# Nanobody replacements against a Saccharopolyspora monooxygenase

The target was an antibiotic biosynthesis monooxygenase from Saccharopolyspora.

Target sequence: MRGIDEVVPGIERPGLVRYRLRGSIVAPDQRPANLVAVRTVDTDGHDAARHLVTDVHDRIAGPPLPQGLVAAHFHISTDGTRVLLYEEWTDAESATTSTHHTEPLTPSNLYHLHRSLTRVS

Starting nanobody, numbered sequentially along the chain: QVQLVESGGGSVQAGGSLRLSCAASGSIDPIYGAGWYRQAPGKQRELVAAINGRGKTDYADFVKGRFTISRDNAKNTVYLQMNSLKPEDTAVYYCKAALRNLRGFIVTTLYWGQGTQVTVSS

Folding the sequences together gives this model.
């Protein structure tokens, strides 16, 4: 696999979405997160995105929090057309039986966190 | 560093009243919402009452109108007024509060208090 030793750096690919963190809910629980849920929705500009973040944040934020929620991080795309919610959960059952709807954010992928501390050495 | 300080616990006869307080220390961040939980020996910690950032309250069924959660934003303090106390209310009571760290950007962090003992004698 030779002959491509020089790649043009800095070429941005179409369809990449840049996000900025705009809100968080953090529960410094002793139990570690084992699952991530990612949810998204398109929005009609920055004001709509900010209102959505506030509304969903208030529906989730406790007390009480949904059982098993470790953290939720709300991101708005730099062009204001998309909201991304990154949720950390202790287990899949908790993530799927939440007592609050995250509408209009669509259900999205669930990922198990295989947290191995990679030994450097 | 943020600390939640509970006060108002103690011993009381059945039928009596106590008022628990929970105040944030070490931060000017306002309490966005809070809940009171209790744990008796050998039992799991259970929700007693909660108040969210919009002022909506929620009570466990066993409260049956005897307890009232409230909030004083000027003092950054949450209260639990406990009336008609029964021996089965004996437990350590914990405050859990959600504090907002940033104005204009919503960062809400939840903290536990250290707990305060409530003992109700028959």
């Amino acid at each position: 696999m030779r002959g491509i030793d020089e790649v043009v750096p800095g070429i941005e690919r179409p369809g990449l979405v840049r996000y900025r963190l705009r809100g968080s809910i953090v529960a410094p629980d002793q139990r570690p997160a084992n699952l991530v849920a990612v949810r998204t929705v398109d929005t009609d500009g920055h004001d709509a995105a900010r209102h959505l973040v506030t509304d969903v944040h208030d529906r989730i934020a406790g007390p009480p929090l949904p059982q098993g929620l470790v953290a939720a991080h709300f991101h708005i795309s730099t062009d204001g057309t998309r909201v991304l919610l990154y949720e950390e959960w202790t287990d899949a059952e908790s993530a799927t039986t939440s007592t609050h709807h995250t509408e209009p954010l669509t259900p999205s992928n669930l990922y198990h966190l295989h947290r191995s501390l990679t030994r450097v050495s | 560093q943020v600390q939640l300080v509970e006060s108002g616990g103690g011993s009381v006869q059945a039928g009596g009243s106590l008022r628990l307080s929970c105040a944030a220390s070490g931060s000017i961040d306002p309490i966005y919402g809070a809940g009171w939980y209790r744990q008796a020996p050998g039992k799991q910690r259970e929700l007693v009452a909660a108040i969210n950032g919009r002022g909506k309250t929620d009570y466990a069924d066993f409260v049956k109108g005897r307890f009232t959660i409230s909030r004083d934003n000027a003092k950054n303090t949450v209260y639990l007024q406990m009336n008609s106390l029964k021996p089965e209310d004996t437990a350590v009571y914990y405050c859990k509060a959600a504090l907002r760290n940033l104005r204009g950007f919503i960062v809400t962090t939840l903290y536990w208090g250290q707990g305060t003992q409530v003992t109700v004698s028959s």

All structures and binding effects described here were computed, not measured.

## Y32F and I106L

The first candidate, with Y32F in CDR1 and I106L in CDR3, was expected to be a stronger binder and became the template for further replacements. Phe32 traded a hydrogen bond to target Asp58 for packing against it, and still met target Ala61. Leu106 kept the backbone hydrogen bonds to target Arg22 and Ser24 and the contact with His57, but left Thr54. Neither replacement could be credited alone.

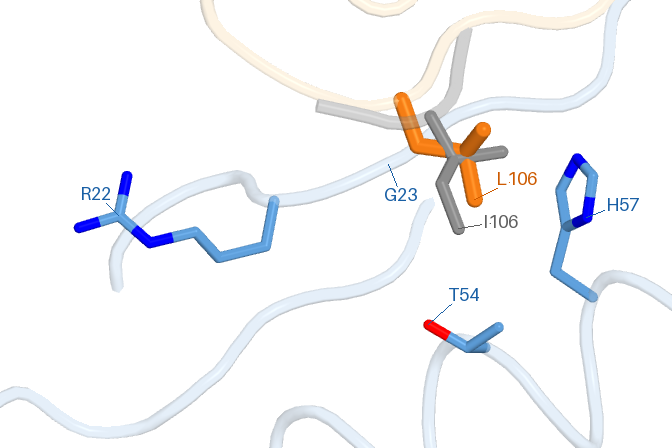
I106L, with the old side chain in gray, the new one in orange, and target Arg22, Thr54 and His57 in blue. Dashes in these pictures mark polar contacts in a single prediction; the text goes by what most predictions agree on, which may be fewer bonds.

## F105N

Predicted binding improved with F105N in CDR3, which was carried forward. Phe105 had rested against target Leu21 and Arg22. Asparagine stayed against Arg22 and hydrogen-bonded to the Leu21 backbone, suggesting that a small amide suited this part of the target strand.

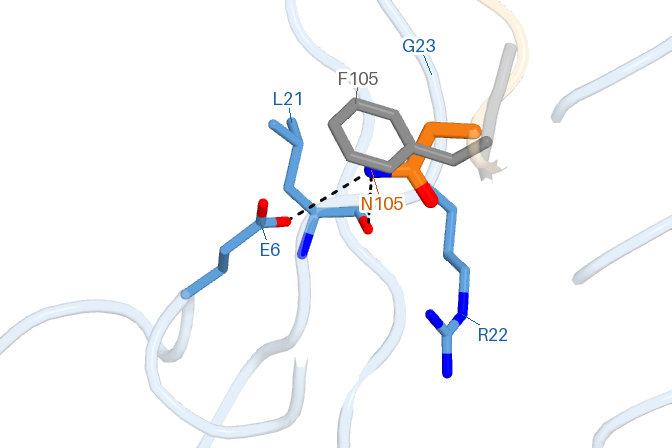
F105N beside target Leu21, Arg22 and Gly23.

## G33A, V107F and T108V

Together, G33A, V107F and T108V were predicted to be roughly neutral, so the template stood. Ala33, like glycine, only grazed the target. Phe107 reached beyond target Ser24 to Leu21, Arg22 and Gly23, while Val108 gained packing with target Ile25 but lost the hydrogen bond to His57.

The nanobody also shifted, making new contacts with target Pro63 and Leu65. Binder Arg100 lost its bonds to target His57 and Asp58, and binder Asn105 its bond to target Leu21. Gains and losses may have cancelled.

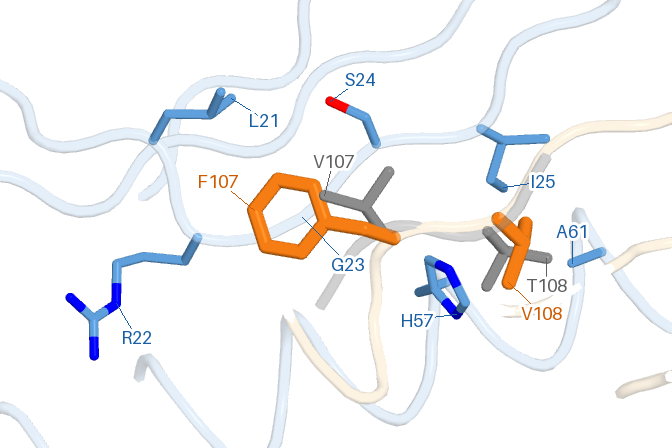
T108V and V107F with target Leu21 through Ile25, His57 and Ala61.

## T108V

On its own, T108V weakened the modelled interaction and was dropped. Valine preserved the backbone bonds to target Ser24 and Val26 and added contact with Ala61, but without threonine's hydroxyl it could not hydrogen-bond to target His57. Binder Arg100 lost its bond to that histidine too, and these polar losses probably outweighed the added packing.

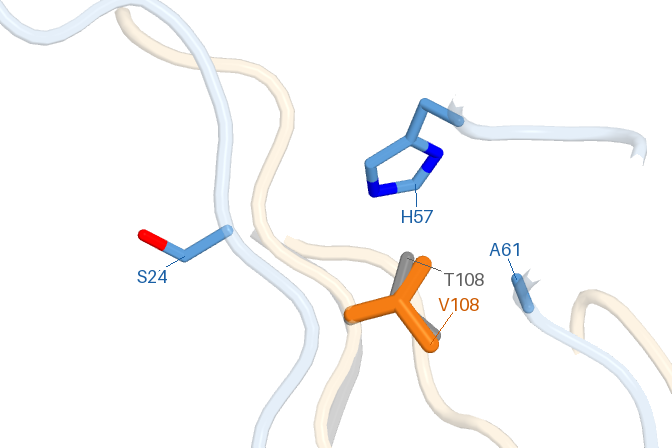
T108V near target Ser24, His57 and Ala61.

## A98G, V107F and L110F

A candidate carrying A98G, V107F and L110F in CDR3 was more likely to bind, by the model, and became the template. Gly98 gave up only marginal contacts. Phe107 again lay along target Leu21 through Ser24. Phe110 kept leucine's backbone bond to target Val26 and its packing with Ala27 and Leu65, while exchanging Pro63 for Ile25, Pro28 and Ala61.

Binder Ala50, Lys96 and Leu106 picked up target Pro63, Pro28 and Val53, respectively. Binder Arg100 and Asn105 lost hydrogen bonds, and Thr109 left target Pro28. Broader coverage by the aromatic rings was a plausible benefit, although no replacement was tested separately.

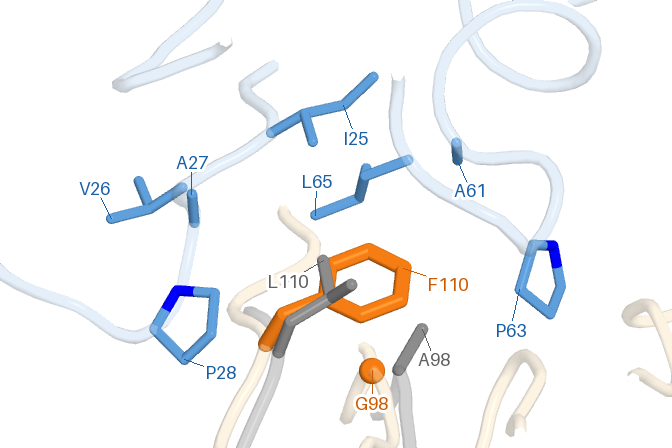
L110F and A98G with target Ile25 through Pro28, Ala61, Pro63 and Leu65.

## F32L

F32L was predicted to be strongly deleterious and was discarded. Phe32 had sat against Asp58 and Ala61 on the target helix, which leucine merely brushed. The salt bridge from binder Arg54 to target Asp58 also disappeared, along with some packing by binder Ala50 and Leu106. The flat ring seemed to provide a fit that a smaller, branched side chain could not.

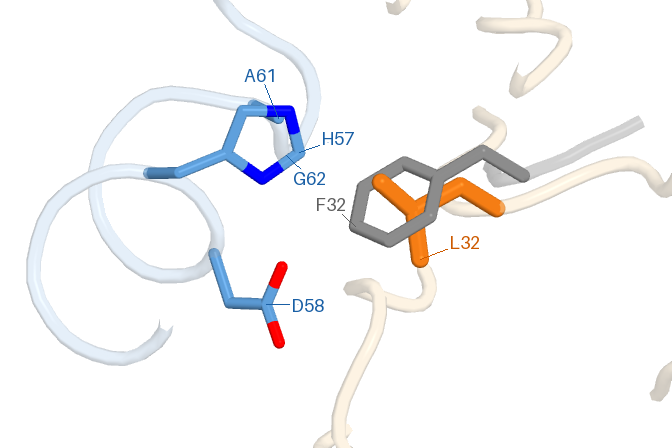
F32L facing target His57, Asp58, Ala61 and Gly62.

## F32I, I51M and N52W

Combining F32I with I51M and N52W in CDR2 greatly reduced predicted binding, and the template was retained. Ile32 had no lasting contact with the target, and binder Arg54 again lost its salt bridge. Met51 remained as peripheral as isoleucine, while Trp52 turned asparagine's glancing contacts into packing on target Ala61, Gly62 and Pro63. Given the F32L result, loss of the Phe32 ring was a likely contributor.

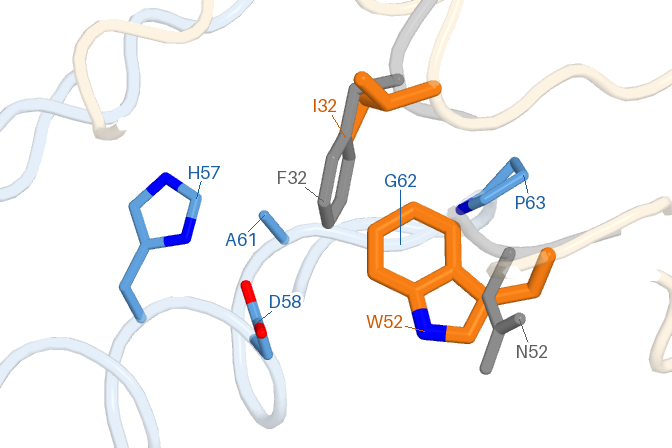
N52W and F32I with target His57, Asp58 and Ala61 through Pro63.

## T108V alongside Phe107 and Phe110

Repeated on the newer template, T108V left predicted binding essentially unchanged and was not adopted. The backbone bonds survived and the hydrogen bond to target His57 vanished, as before. Binder Phe32 and Leu106 also lost touch with target Asp58 and Val53, respectively. This template already lacked the bond from binder Arg100 to target His57, which may partly explain why valine cost less here.

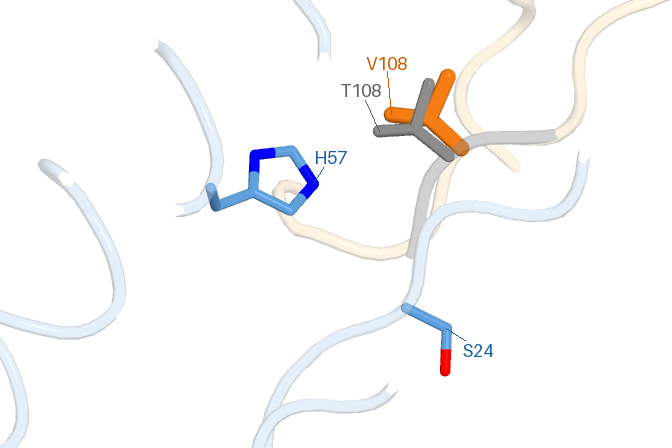
T108V beside target Ser24 and His57.

## N105D, T108Y and F110R

The candidate with N105D, T108Y and F110R was expected to be a much weaker binder and was set aside. It could not be placed reliably on the target, so its contacts were unknown. In the template, Asn105 only skimmed target Arg22, whereas Thr108 and Phe110 paired with the target strand. Tyrosine may have been too bulky at 108, and arginine ill suited to the nonpolar surroundings of 110.

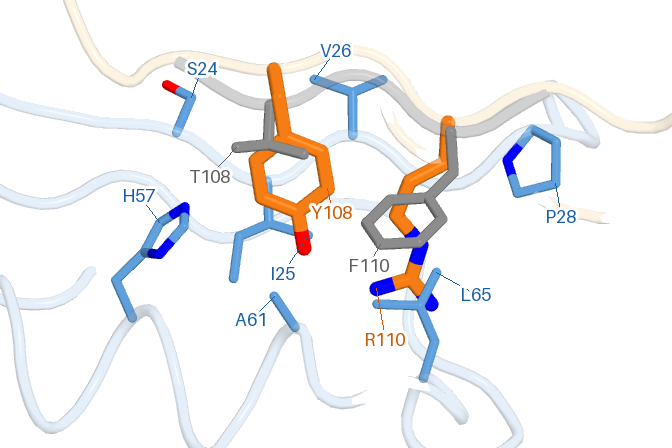
F110R and T108Y laid onto the template's pose, with target Ser24 through Val26, Pro28, His57, Ala61 and Leu65.

## L106H

L106H was predicted to be about neutral, and leucine stayed. Histidine kept the backbone bond to target Ser24 and the packing on Thr54 and His57. It lost target Val53 but added a hydrogen bond to Thr54 and bonds from its backbone to Arg22 and His57. Polar groups must shed water to pair, which may be why the extra bonds brought no clear gain.

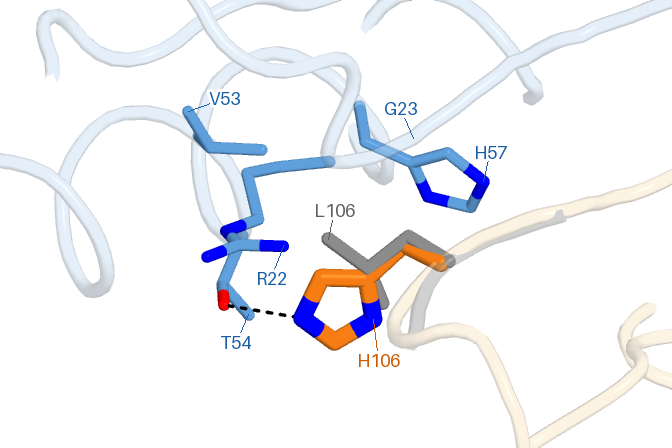
L106H among target Arg22, Val53, Thr54 and His57.

## G53N

With G53N in CDR2, the modelled interaction got stronger, and this candidate became the template. Glycine had made no persistent contact, and asparagine only lightly touched target Asp58. The contacts did not explain the improvement.

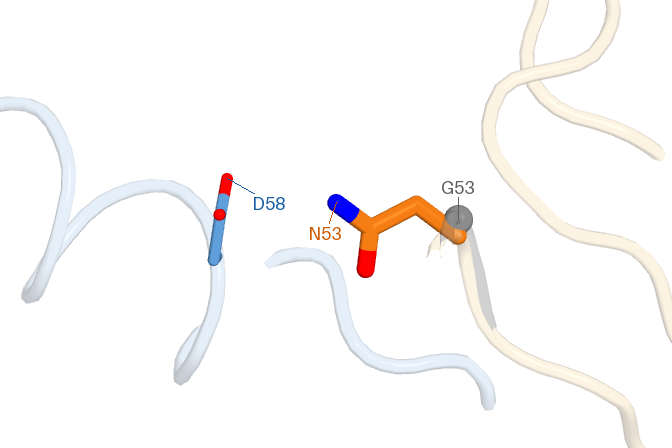
G53N near target Asp58.

## F32T, N53K and F110V

F32T, N53K and F110V made the nanobody far less likely to bind, by the model, and none was kept. Lys53 formed a salt bridge with target Asp58, but Thr32 lost the ring's contacts with target His57, Asp58 and Ala61. Val110 held its backbone bond yet no longer reached target Ile25 or Ala61, and binder Trp112 lost a hydrogen bond to target Asp29. The new charge pair apparently could not make up for the missing rings.

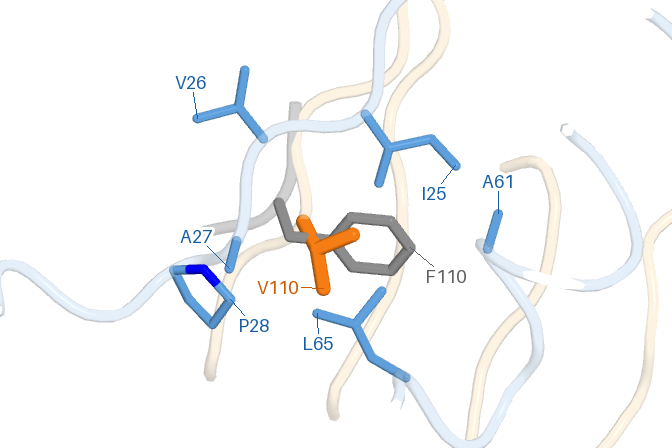
F110V with target Ile25 through Pro28, Ala61 and Leu65.

## K96W

Predicted binding was reduced by K96W, so the template kept lysine. Lys96 had leaned on target Pro28, whereas tryptophan lay against Pro63, Pro64 and Leu65 in a different target loop. The Pro28 contact may have been worth more, or the bulky ring may have been hard to accommodate.

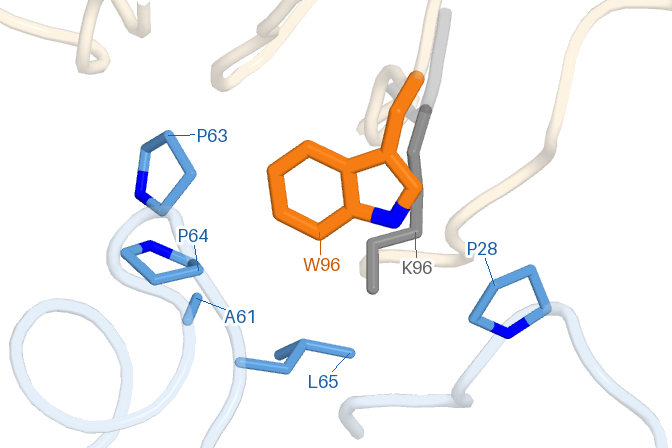
K96W with target Pro28, Ala61 and Pro63 through Leu65.

## L106Y

L106Y made little difference to predicted binding and was not carried forward. Tyrosine retained the contacts with target Ser24, Thr54 and His57 and added a backbone bond to Arg22, but lost the Val53 packing and the backbone bond to His57. As with histidine, the position appeared to tolerate a ring without profiting from it.

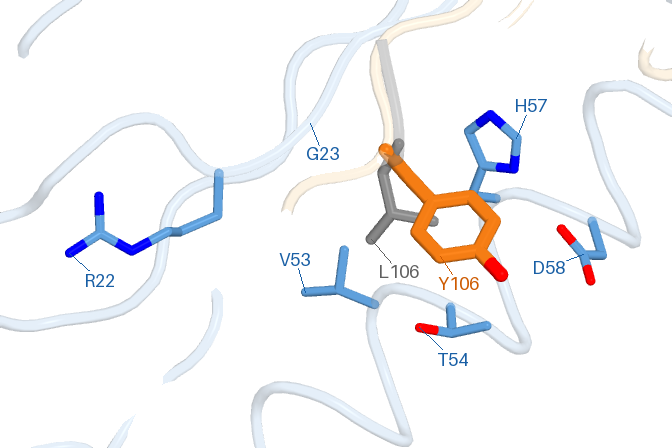
L106Y among target Arg22, Val53, Thr54, His57 and Asp58.

## T108R and F110Q

The modelled interaction got much weaker with T108R and F110Q, and the template stood. No dependable binding geometry emerged. Arginine may have been too long for the spot where Thr108 bonded to target His57, and glutamine too polar to replace Phe110 against target Ile25, Pro28, Ala61 and Leu65.

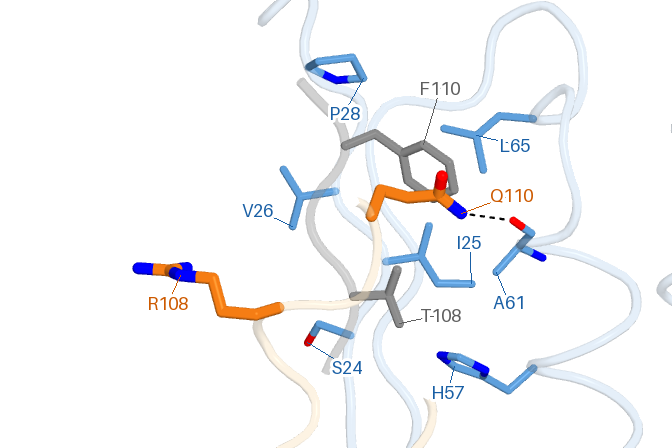
F110Q and T108R laid onto the template's pose, with target Ser24 through Val26, Pro28, His57, Ala61 and Leu65.

## Y32F, G53N, A98G, F105N, I106L, V107F and L110F combined

The best design carried these seven replacements and was expected to be a much stronger binder than the starting nanobody. Its interface was predicted with confidence.

Final sequence: QVQLVESGGGSVQAGGSLRLSCAASGSIDPIFGAGWYRQAPGKQRELVAAINNRGKTDYADFVKGRFTISRDNAKNTVYLQMNSLKPEDTAVYYCKAGLRNLRGNLFTTFYWGQGTQVTVSS

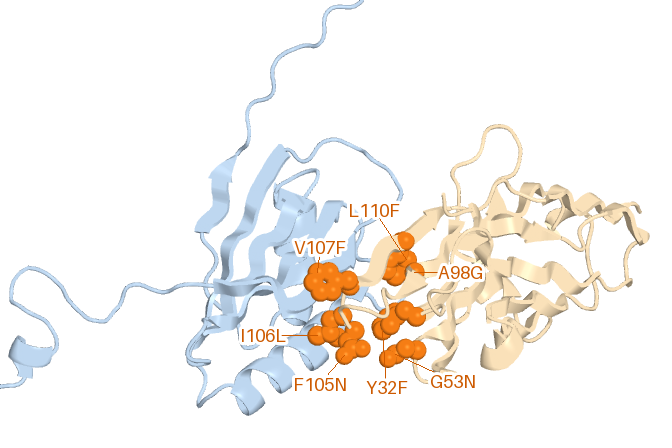
The whole final complex, with the target in pale blue, the binder in pale orange and side chains that differ from the start as orange spheres.

The predictions favored a CDR3 whose backbone paired with target Ser24 and Val26 through binder positions 106, 108 and 110. Phe107 lay along that strand and Phe110 covered the nonpolar patch of target Ile25, Pro28, Ala61 and Leu65, although both were only tested in combinations. The clearest side-chain preference was for binder Phe32 against the target helix at His57, Asp58 and Ala61.

Elsewhere on the binder, the predictions favored lysine over tryptophan at 96, and asparagine at 53 and 105 despite little direct contact in the final design. Position 108 did best with a small residue, threonine matching or beating valine, while 106 accepted leucine, histidine or tyrosine. The changes to avoid, by the model, were smaller nonaromatic residues at 32 and combinations that put a bulky residue at 108 and a polar or charged one at 110.